The binder covered a surface of a bacterial WbqC family protein built largely from loops, with exposed tryptophans among polar and charged side chains, and a short helical stretch alongside.

Target sequence: MKVGIIQSNFLPWRGYFDFIREVDLFILEDDVQYTKGDWRNRNRIKTPRGAEWITVPVRYKQTSQLIQDTPIDYSTSWAKKTLNRIRESYRMAPHFEPYFSELDELLTQPAASIADLNLSLIRWVCRHLEIDTPLGFSRDYRPSGTKTERVVSILKQVGATAYLSGPTGANYLVPHLFDEAGICLEYKKYDFPEYEQIYPPFDPGVSVVDLLFMKGAEAKFFLDRTKEQQA

Starting minibinder, 77 residues: GEAAERDLTEAIQQRIAGDVDPEELGEAFDRNADASPEVILRLFQRFGENPSFPDFMDQRFALGKLDYEAVQEAKRQ

This is the structural model for those sequences.
């Protein structure tokens, strides 16, 4: 059983979903510190001016606040503004509907936290990409320790035999802790076909919604092809 | 060298504090594209525990903006 462990992200890039597809269980690690202004609450879309951020405002108190405990700031009309910007960029995309109407519903439905919103959106994208990988939550596995030790503690609780790390984990993970637990440590590789985006030049790092709007039901064929090409 | 490591360290610290965004951090890495693999490895050793830094660097690798092989070679020393 191969397991991945990553924090939830707001409408992440297609590589996030290829990671989910590659594992047998994907664990959302939202019981860790929230970091302002990263992928937890925002991502980029294509616009006529280039790639631009769309942001879910959150209430942040400057403590060791966890992602799972970070409320969305509903004091502004952020969802309406975000949906208007998405519509302006993508209304002429070949598959704008039904994805825009579904996204409208998901963004305008109140969520208890940024983590809950991210989960809803990740499930939505997985459905459209036909990714059936079960999603888990690190808080359910009583994690202990820090760094590699924490990762291994979660992996033991779920009965993992392999761990898929992001590629740069080679620079800070401690391999012998995986070996001692009988867990194979593997590193993600990425090789994605390009697709036509509504505004040039191609930006492979934008939100997966760009892929959905442009390719629709064919979006699933624009995930990593490395294993199929090299077999 | 030492100037690239200082510049990148400050940018990473600002990113962790939320004072700069991932795009601004990317600009710091772009202007220090000649930073040695040893510098990059030390940054991982120092900041790898903070989730924002590895996530950022993983995306740079996926986009072809990190010389991953050179960093792995420096690690083997």
């Amino acid at each position: 059983m191969k397991v991945g462990i990553i924090q939830s992200n707001f409408l992440p890039w297609r590589g996030y979903f290829d990671f989910i597809r590659e594992v047998d269980l994907f664990i959302l690690e939202d019981d860790v510190q929230y970091t302002k202004g990263d992928w937890r609450n925002r991502n980029r879309i294509k616009t006529p001016r280039g790639a631009e951020w769309i942001t879910v405002p959150v209430r942040y108190k400057q403590t060791s606040q966890l992602i799972q405990d970070t409320p969305i700031d509903y004091s502004t009309s952020w969802a309406k503004k975000t949906l208007n910007r998405i519509r302006e960029s993508y209304r002429m995309a070949p598959h704008f509907e039904p994805y825009f109407s579904e996204l409208d519903e998901l963004l305008t439905q109140p969520a208890a936290s940024i983590a809950d919103l991210n989960l809803s959106l990740i499930r939505w994208v997985c459905r459209h990409l036909e990714i059936d990988t079960p999603l888990g939550f690190s808080r359910d596995y009583r994690p202990s320790g820090t760094k590699t030790e924490r990762v291994v503690s979660i992996l033991k609780q779920v009965g993992a035999t392999a761990y898929l790390s992001g590629p740069t984990g080679a620079n800070y993970l401690v391999p012998h802790l995986f070996d001692e637990a009988g867990i194979c440590l593997e590193y993600k590789k990425y090789d994605f076909p390009e697709y036509e985006q509504i505004y040039p030049p191609f930006d492979p790092g934008v939100s997966v919604v760009d892929l959905l709007f442009m390719k629709g039901a064919e979006a699933k064929f624009f995930l990593d092809r490395t294993k199929e090409q090299q077999a | 060298g030492e100037a690239a490591e200082r510049d990148l360290t400050e940018a990473i610290q600002q990113r962790i504090a939320g004072d700069v965004d991932p795009e601004e951090l990317g600009e710091a890495f772009d202007r220090n594209a000649d930073a040695s693999p040893e510098v990059i490895l030390r940054l991982f050793q120092r900041f790898g525990e903070n989730p924002s830094f590895p996530d950022f660097m993983d995306q740079r690798f996926a986009l072809g903006k990190l010389d991953y092989e050179a960093v792995q070679e420096a690690k083997r020393q």

All structures here were modelled, and their effects on binding computed rather than measured.

The first design made the replacement A62I in binder helix 4, where alanine lay against target W13 and Y190. It was predicted to perform on par with the start, which remained the current lead. Isoleucine kept W13 and exchanged Y190 for target P204, suggesting room for a larger nonpolar group but no net reward.

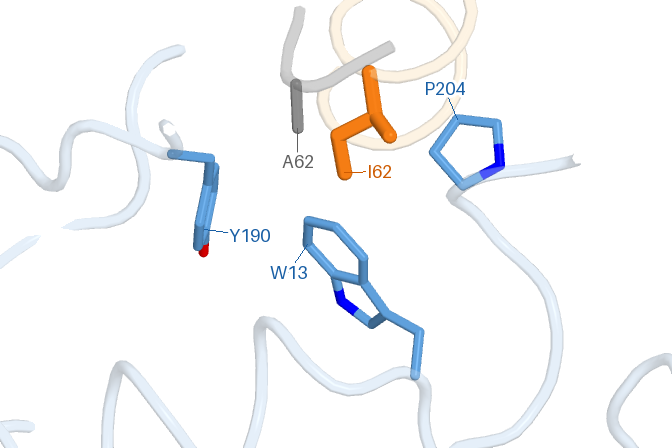
A62I beside target W13, Y190 and P204, with the old side chain gray, the new one orange and target residues blue. The close-ups each come from a single predicted structure, whose polar contacts are dashed; only those that persist from model to model count as bonds in the text.

In the loop-facing pair R15Q+P22I, the old arginine had hydrogen-bonded to the backbone of target K36 and G37 and sat near target R42, while the proline touched target D38, W39 and W53. Expected binding was far stronger, and this became the current lead. Glutamine kept the K36 bond; isoleucine kept proline's contacts and added a backbone hydrogen bond with G37. Relief of arginine-arginine repulsion and a backbone NH, which proline lacks, may both have helped.

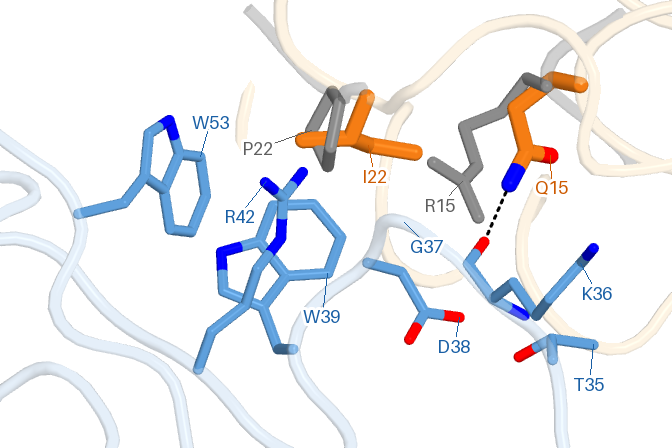
R15Q+P22I with target K36, G37, D38, W39, R42 and W53.

F44H+Y68F altered a phenylalanine resting on target T168, N171 and Y172, and a tyrosine hydrogen-bonded to the backbone of target P167. The modelled grip stayed about the same, and neither replacement was kept. Histidine lost Y172, while binder F68 gave up the hydrogen bond but reached target A170, so small losses and gains perhaps cancelled.

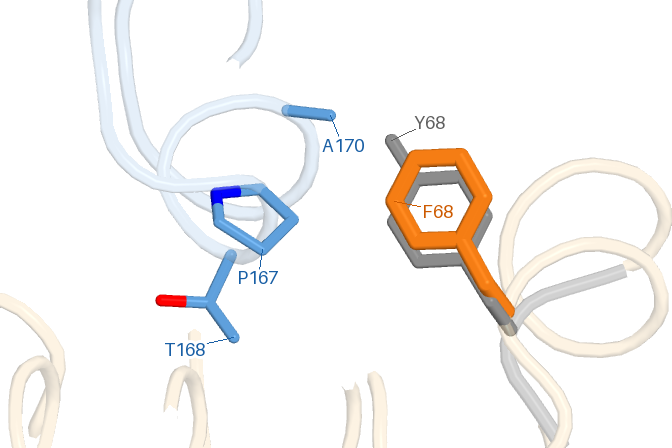
Y68F with target P167, T168 and A170.

G18E+F61M changed a loop glycine that grazed target K36 and a helix 4 phenylalanine lying on target P167. Together they greatly impaired predicted binding and were dropped. Glutamate found no steady partner, methionine touched target P167 and T168, and binder Q15 lost its bond to K36. A disturbed binder loop was one possibility, but neither replacement was tested alone.

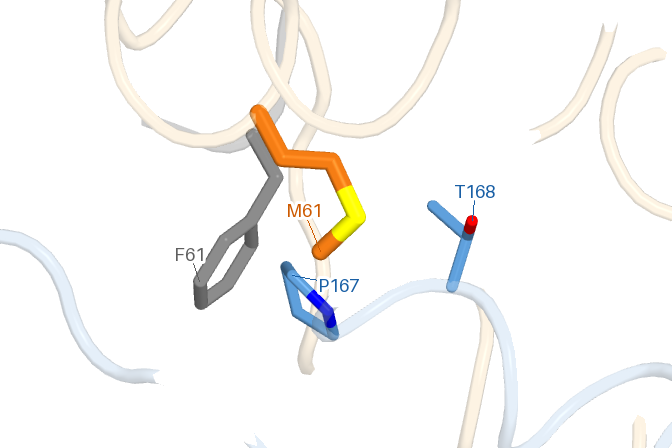
F61M with target P167 and T168.

Next came G48I+P51Q, in the loop before helix 4, where glycine brushed target Y172 and the proline backbone hydrogen-bonded to target Q7. This design was computed to bind more weakly than the current lead and was set aside. Isoleucine met Y172 and bonded through its backbone to target K147, and glutamine bonded to Q7, but binder Q59 and Y68 lost interactions. Glycine and proline may have maintained a loop shape that seated the following helices.

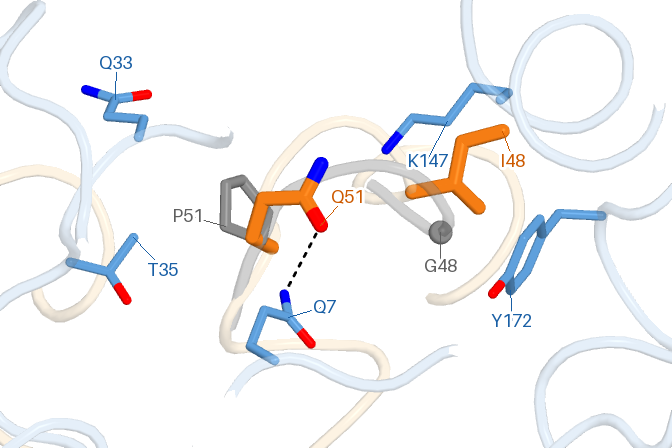
G48I+P51Q with target Q7, K147 and Y172.

F61N removed the binder ring that leaned on target P167. The predicted interaction was essentially undisturbed, and the current lead stood. Asparagine only skimmed P167, which implied that the ring contributed little.

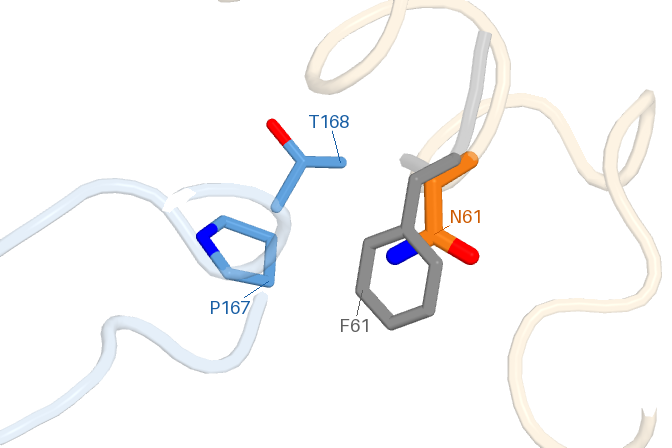
F61N with target P167 and T168.

F44A shortened the helix 3 side chain that spanned target T168, N171 and Y172. Against the target, it was predicted to perform far better, and it became the current lead. Alanine touched only N171, but binder Q45 now reached N171, M57 met T168, and the D58 backbone hydrogen-bonded to T168. Although some other contacts disappeared, removing the ring probably let these neighbors settle closer, a benefit the still bulky histidine may not have offered.

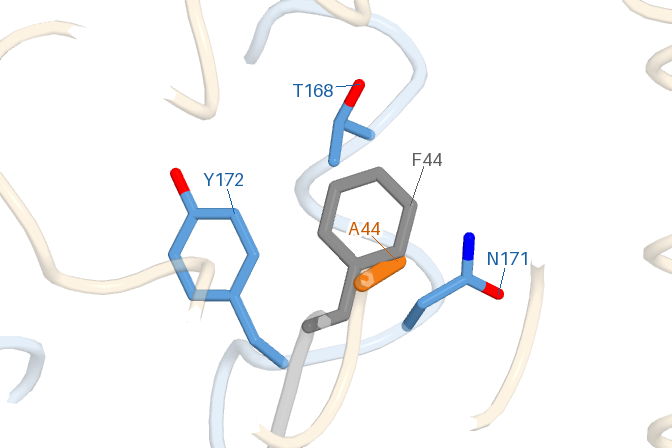
F44A with target T168, N171 and Y172.

M57L replaced the helix 4 methionine now touching target T168. Expected binding was on par with the current lead's, so methionine stayed. Leucine made the same contact, suggesting that either nonpolar side chain could cover the threonine.

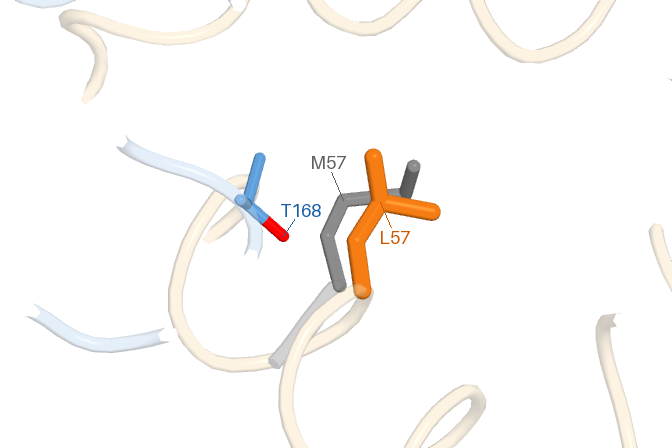
M57L with target T168.

A62Q+Y68I changed the alanine beside target W13 and Y190 and the tyrosine over target P167. With these replacements, the modelled grip was far worse, and both were discarded. The new residues kept those same partners, so the contacts explained little, though binder Q59 lost W13. Placing a polar amide among aromatic rings, or losing the ring at position 68, could have been costly.

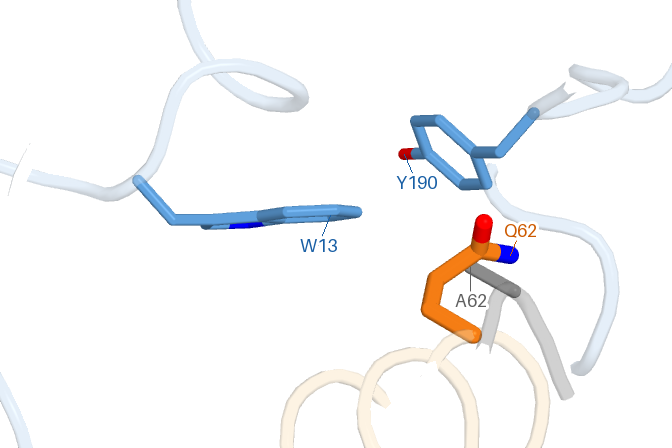
A62Q with target W13 and Y190.

V71H enlarged a helix 5 valine that scarcely reached target N171. It impaired predicted binding and was not retained. Histidine hydrogen-bonded to N171, but binder L41 and Q45 both lost contact with that residue. The new bond apparently did not repay what it displaced.

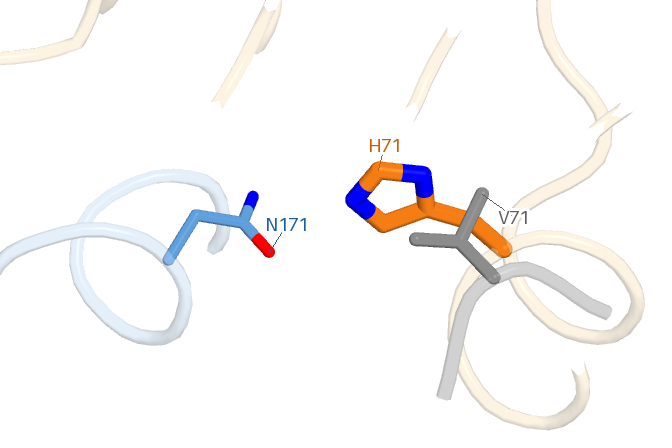
V71H with target N171.

In Q15F+D55E, the glutamine had by now only a glancing contact with target K36, while the aspartate touched target W39 and formed a salt bridge with target R40. This design was computed to bind more strongly and became the current lead. Phenylalanine lay against target T35 and D38; glutamate kept aspartate's partners and added hydrogen bonds to target Q7 and N9. The ring's broad face and the acid's longer reach were both plausible contributors.

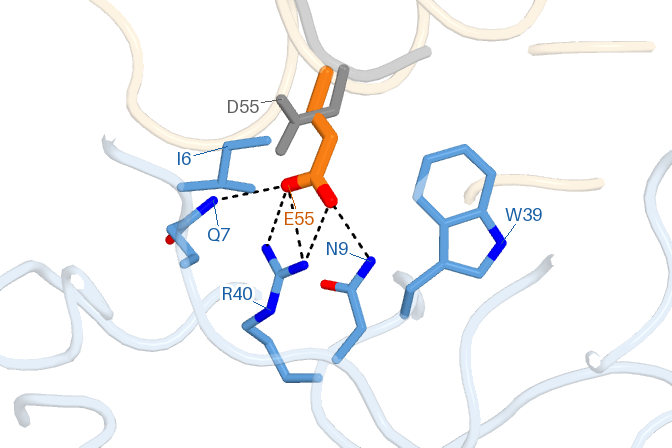
D55E with target Q7, N9, W39 and R40.

G18Q+P54H replaced the glycine at the edge of target K36 and a helix 4 proline against target T168 and Y172. The predicted interaction was about as strong as before, and the current lead stood. Glutamine hydrogen-bonded to target K36 and Y60, and histidine to Y172, but binder F15 lost T35 and D38, possibly offsetting those gains.

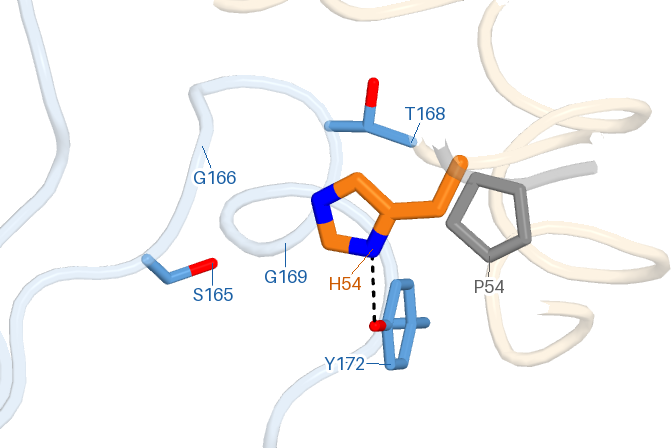
P54H with target T168 and Y172.

Q59R+Q72M changed two binder glutamines, the first touching target W13 and W39, the second hydrogen-bonded to target N171. Predicted performance matched the current lead's, and neither was carried forward. Arginine kept both tryptophans and bonded to the backbone of target G205, while methionine traded the N171 bond for contact with target A170. A long side chain of either kind seemed to suit the tryptophans.

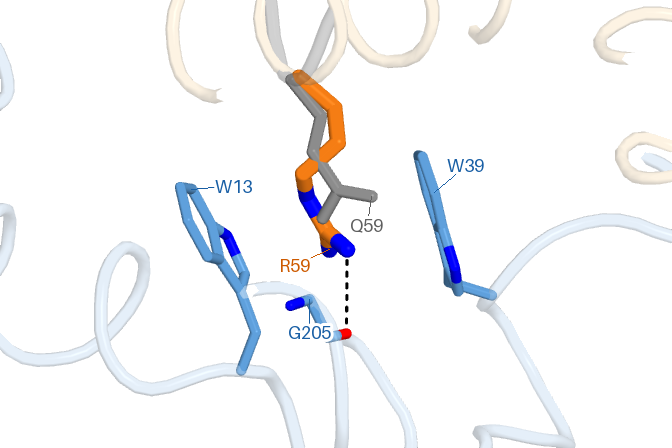
Q59R with target W13, W39 and G205.

Q72M was then tried alone, removing the helix 5 amide bonded to target N171. Expected binding was again level with the current lead's, so glutamine stayed. Methionine rested on target A170, apparently an even trade, which implied that Q59R had also mattered little.

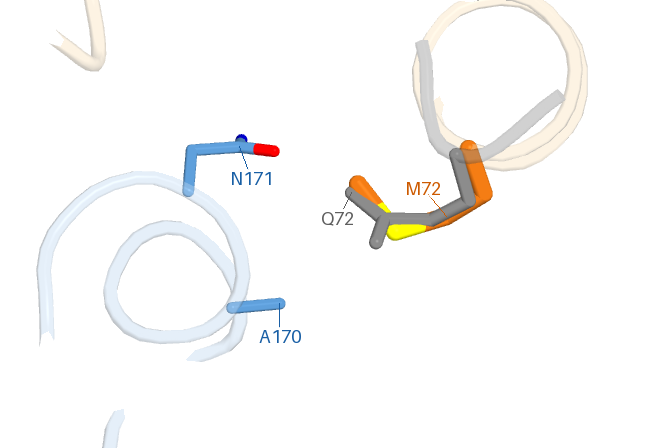
Q72M with target A170 and N171.

E38D shortened an acidic residue in binder helix 3 that had no lasting contact with the target. The modelled grip was about the same, and the replacement was not kept. Aspartate found no partner either, consistent with a position outside the interface.

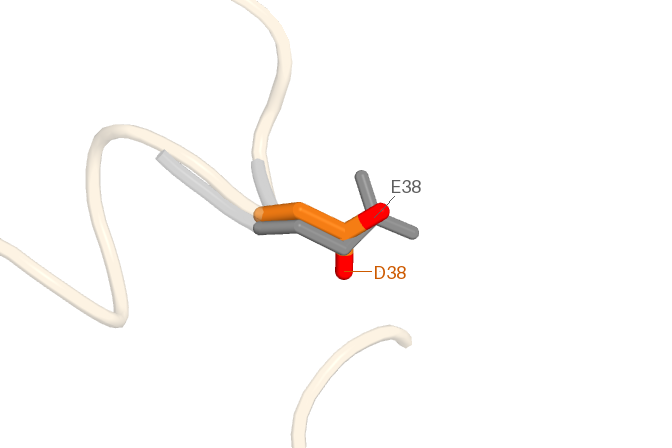
E38D, with no target residue near enough to draw.

The best design overall was the one produced by Q15F+D55E. It differed from the start by R15F+P22I+F44A+D55E and was predicted to bind far better, with a confidently modelled interface.

Final sequence: GEAAERDLTEAIQQFIAGDVDIEELGEAFDRNADASPEVILRLAQRFGENPSFPEFMDQRFALGKLDYEAVQEAKRQ

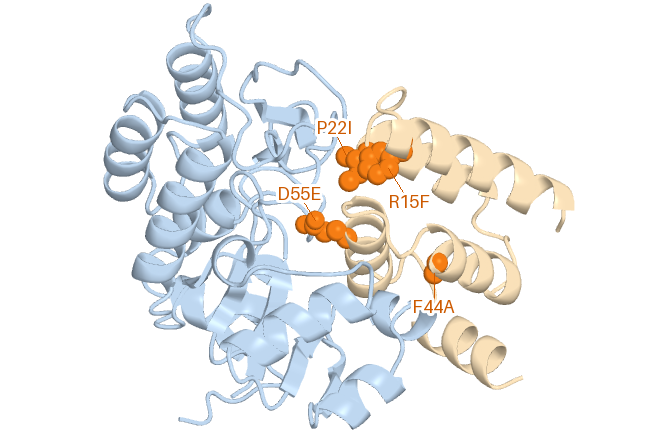
The final complex, with the target pale blue, the binder pale orange and side chains that differ from the start as orange spheres.

The predictions favored an interface carried by binder helix 4: glutamate at 55 reaching target Q7, N9 and R40, aspartate at 58 bonded to target T168, a long side chain at 59 across target W13 and W39, and a nonpolar one at 62. Along the target loop from T35 to W39, they favored an uncharged residue at binder position 15, phenylalanine in the best design, and isoleucine at 22, although the replacements at 15, 22 and 55 were only tested in pairs. The clearest single preference was for a small side chain at binder position 44, facing target N171.

They disfavored histidine at binder position 71, replacing binder G48 and P51 together, and the pairs G18E+F61M and A62Q+Y68I. Added hydrogen bonds did not reliably improve predicted binding, particularly when neighboring residues lost their hold on the target.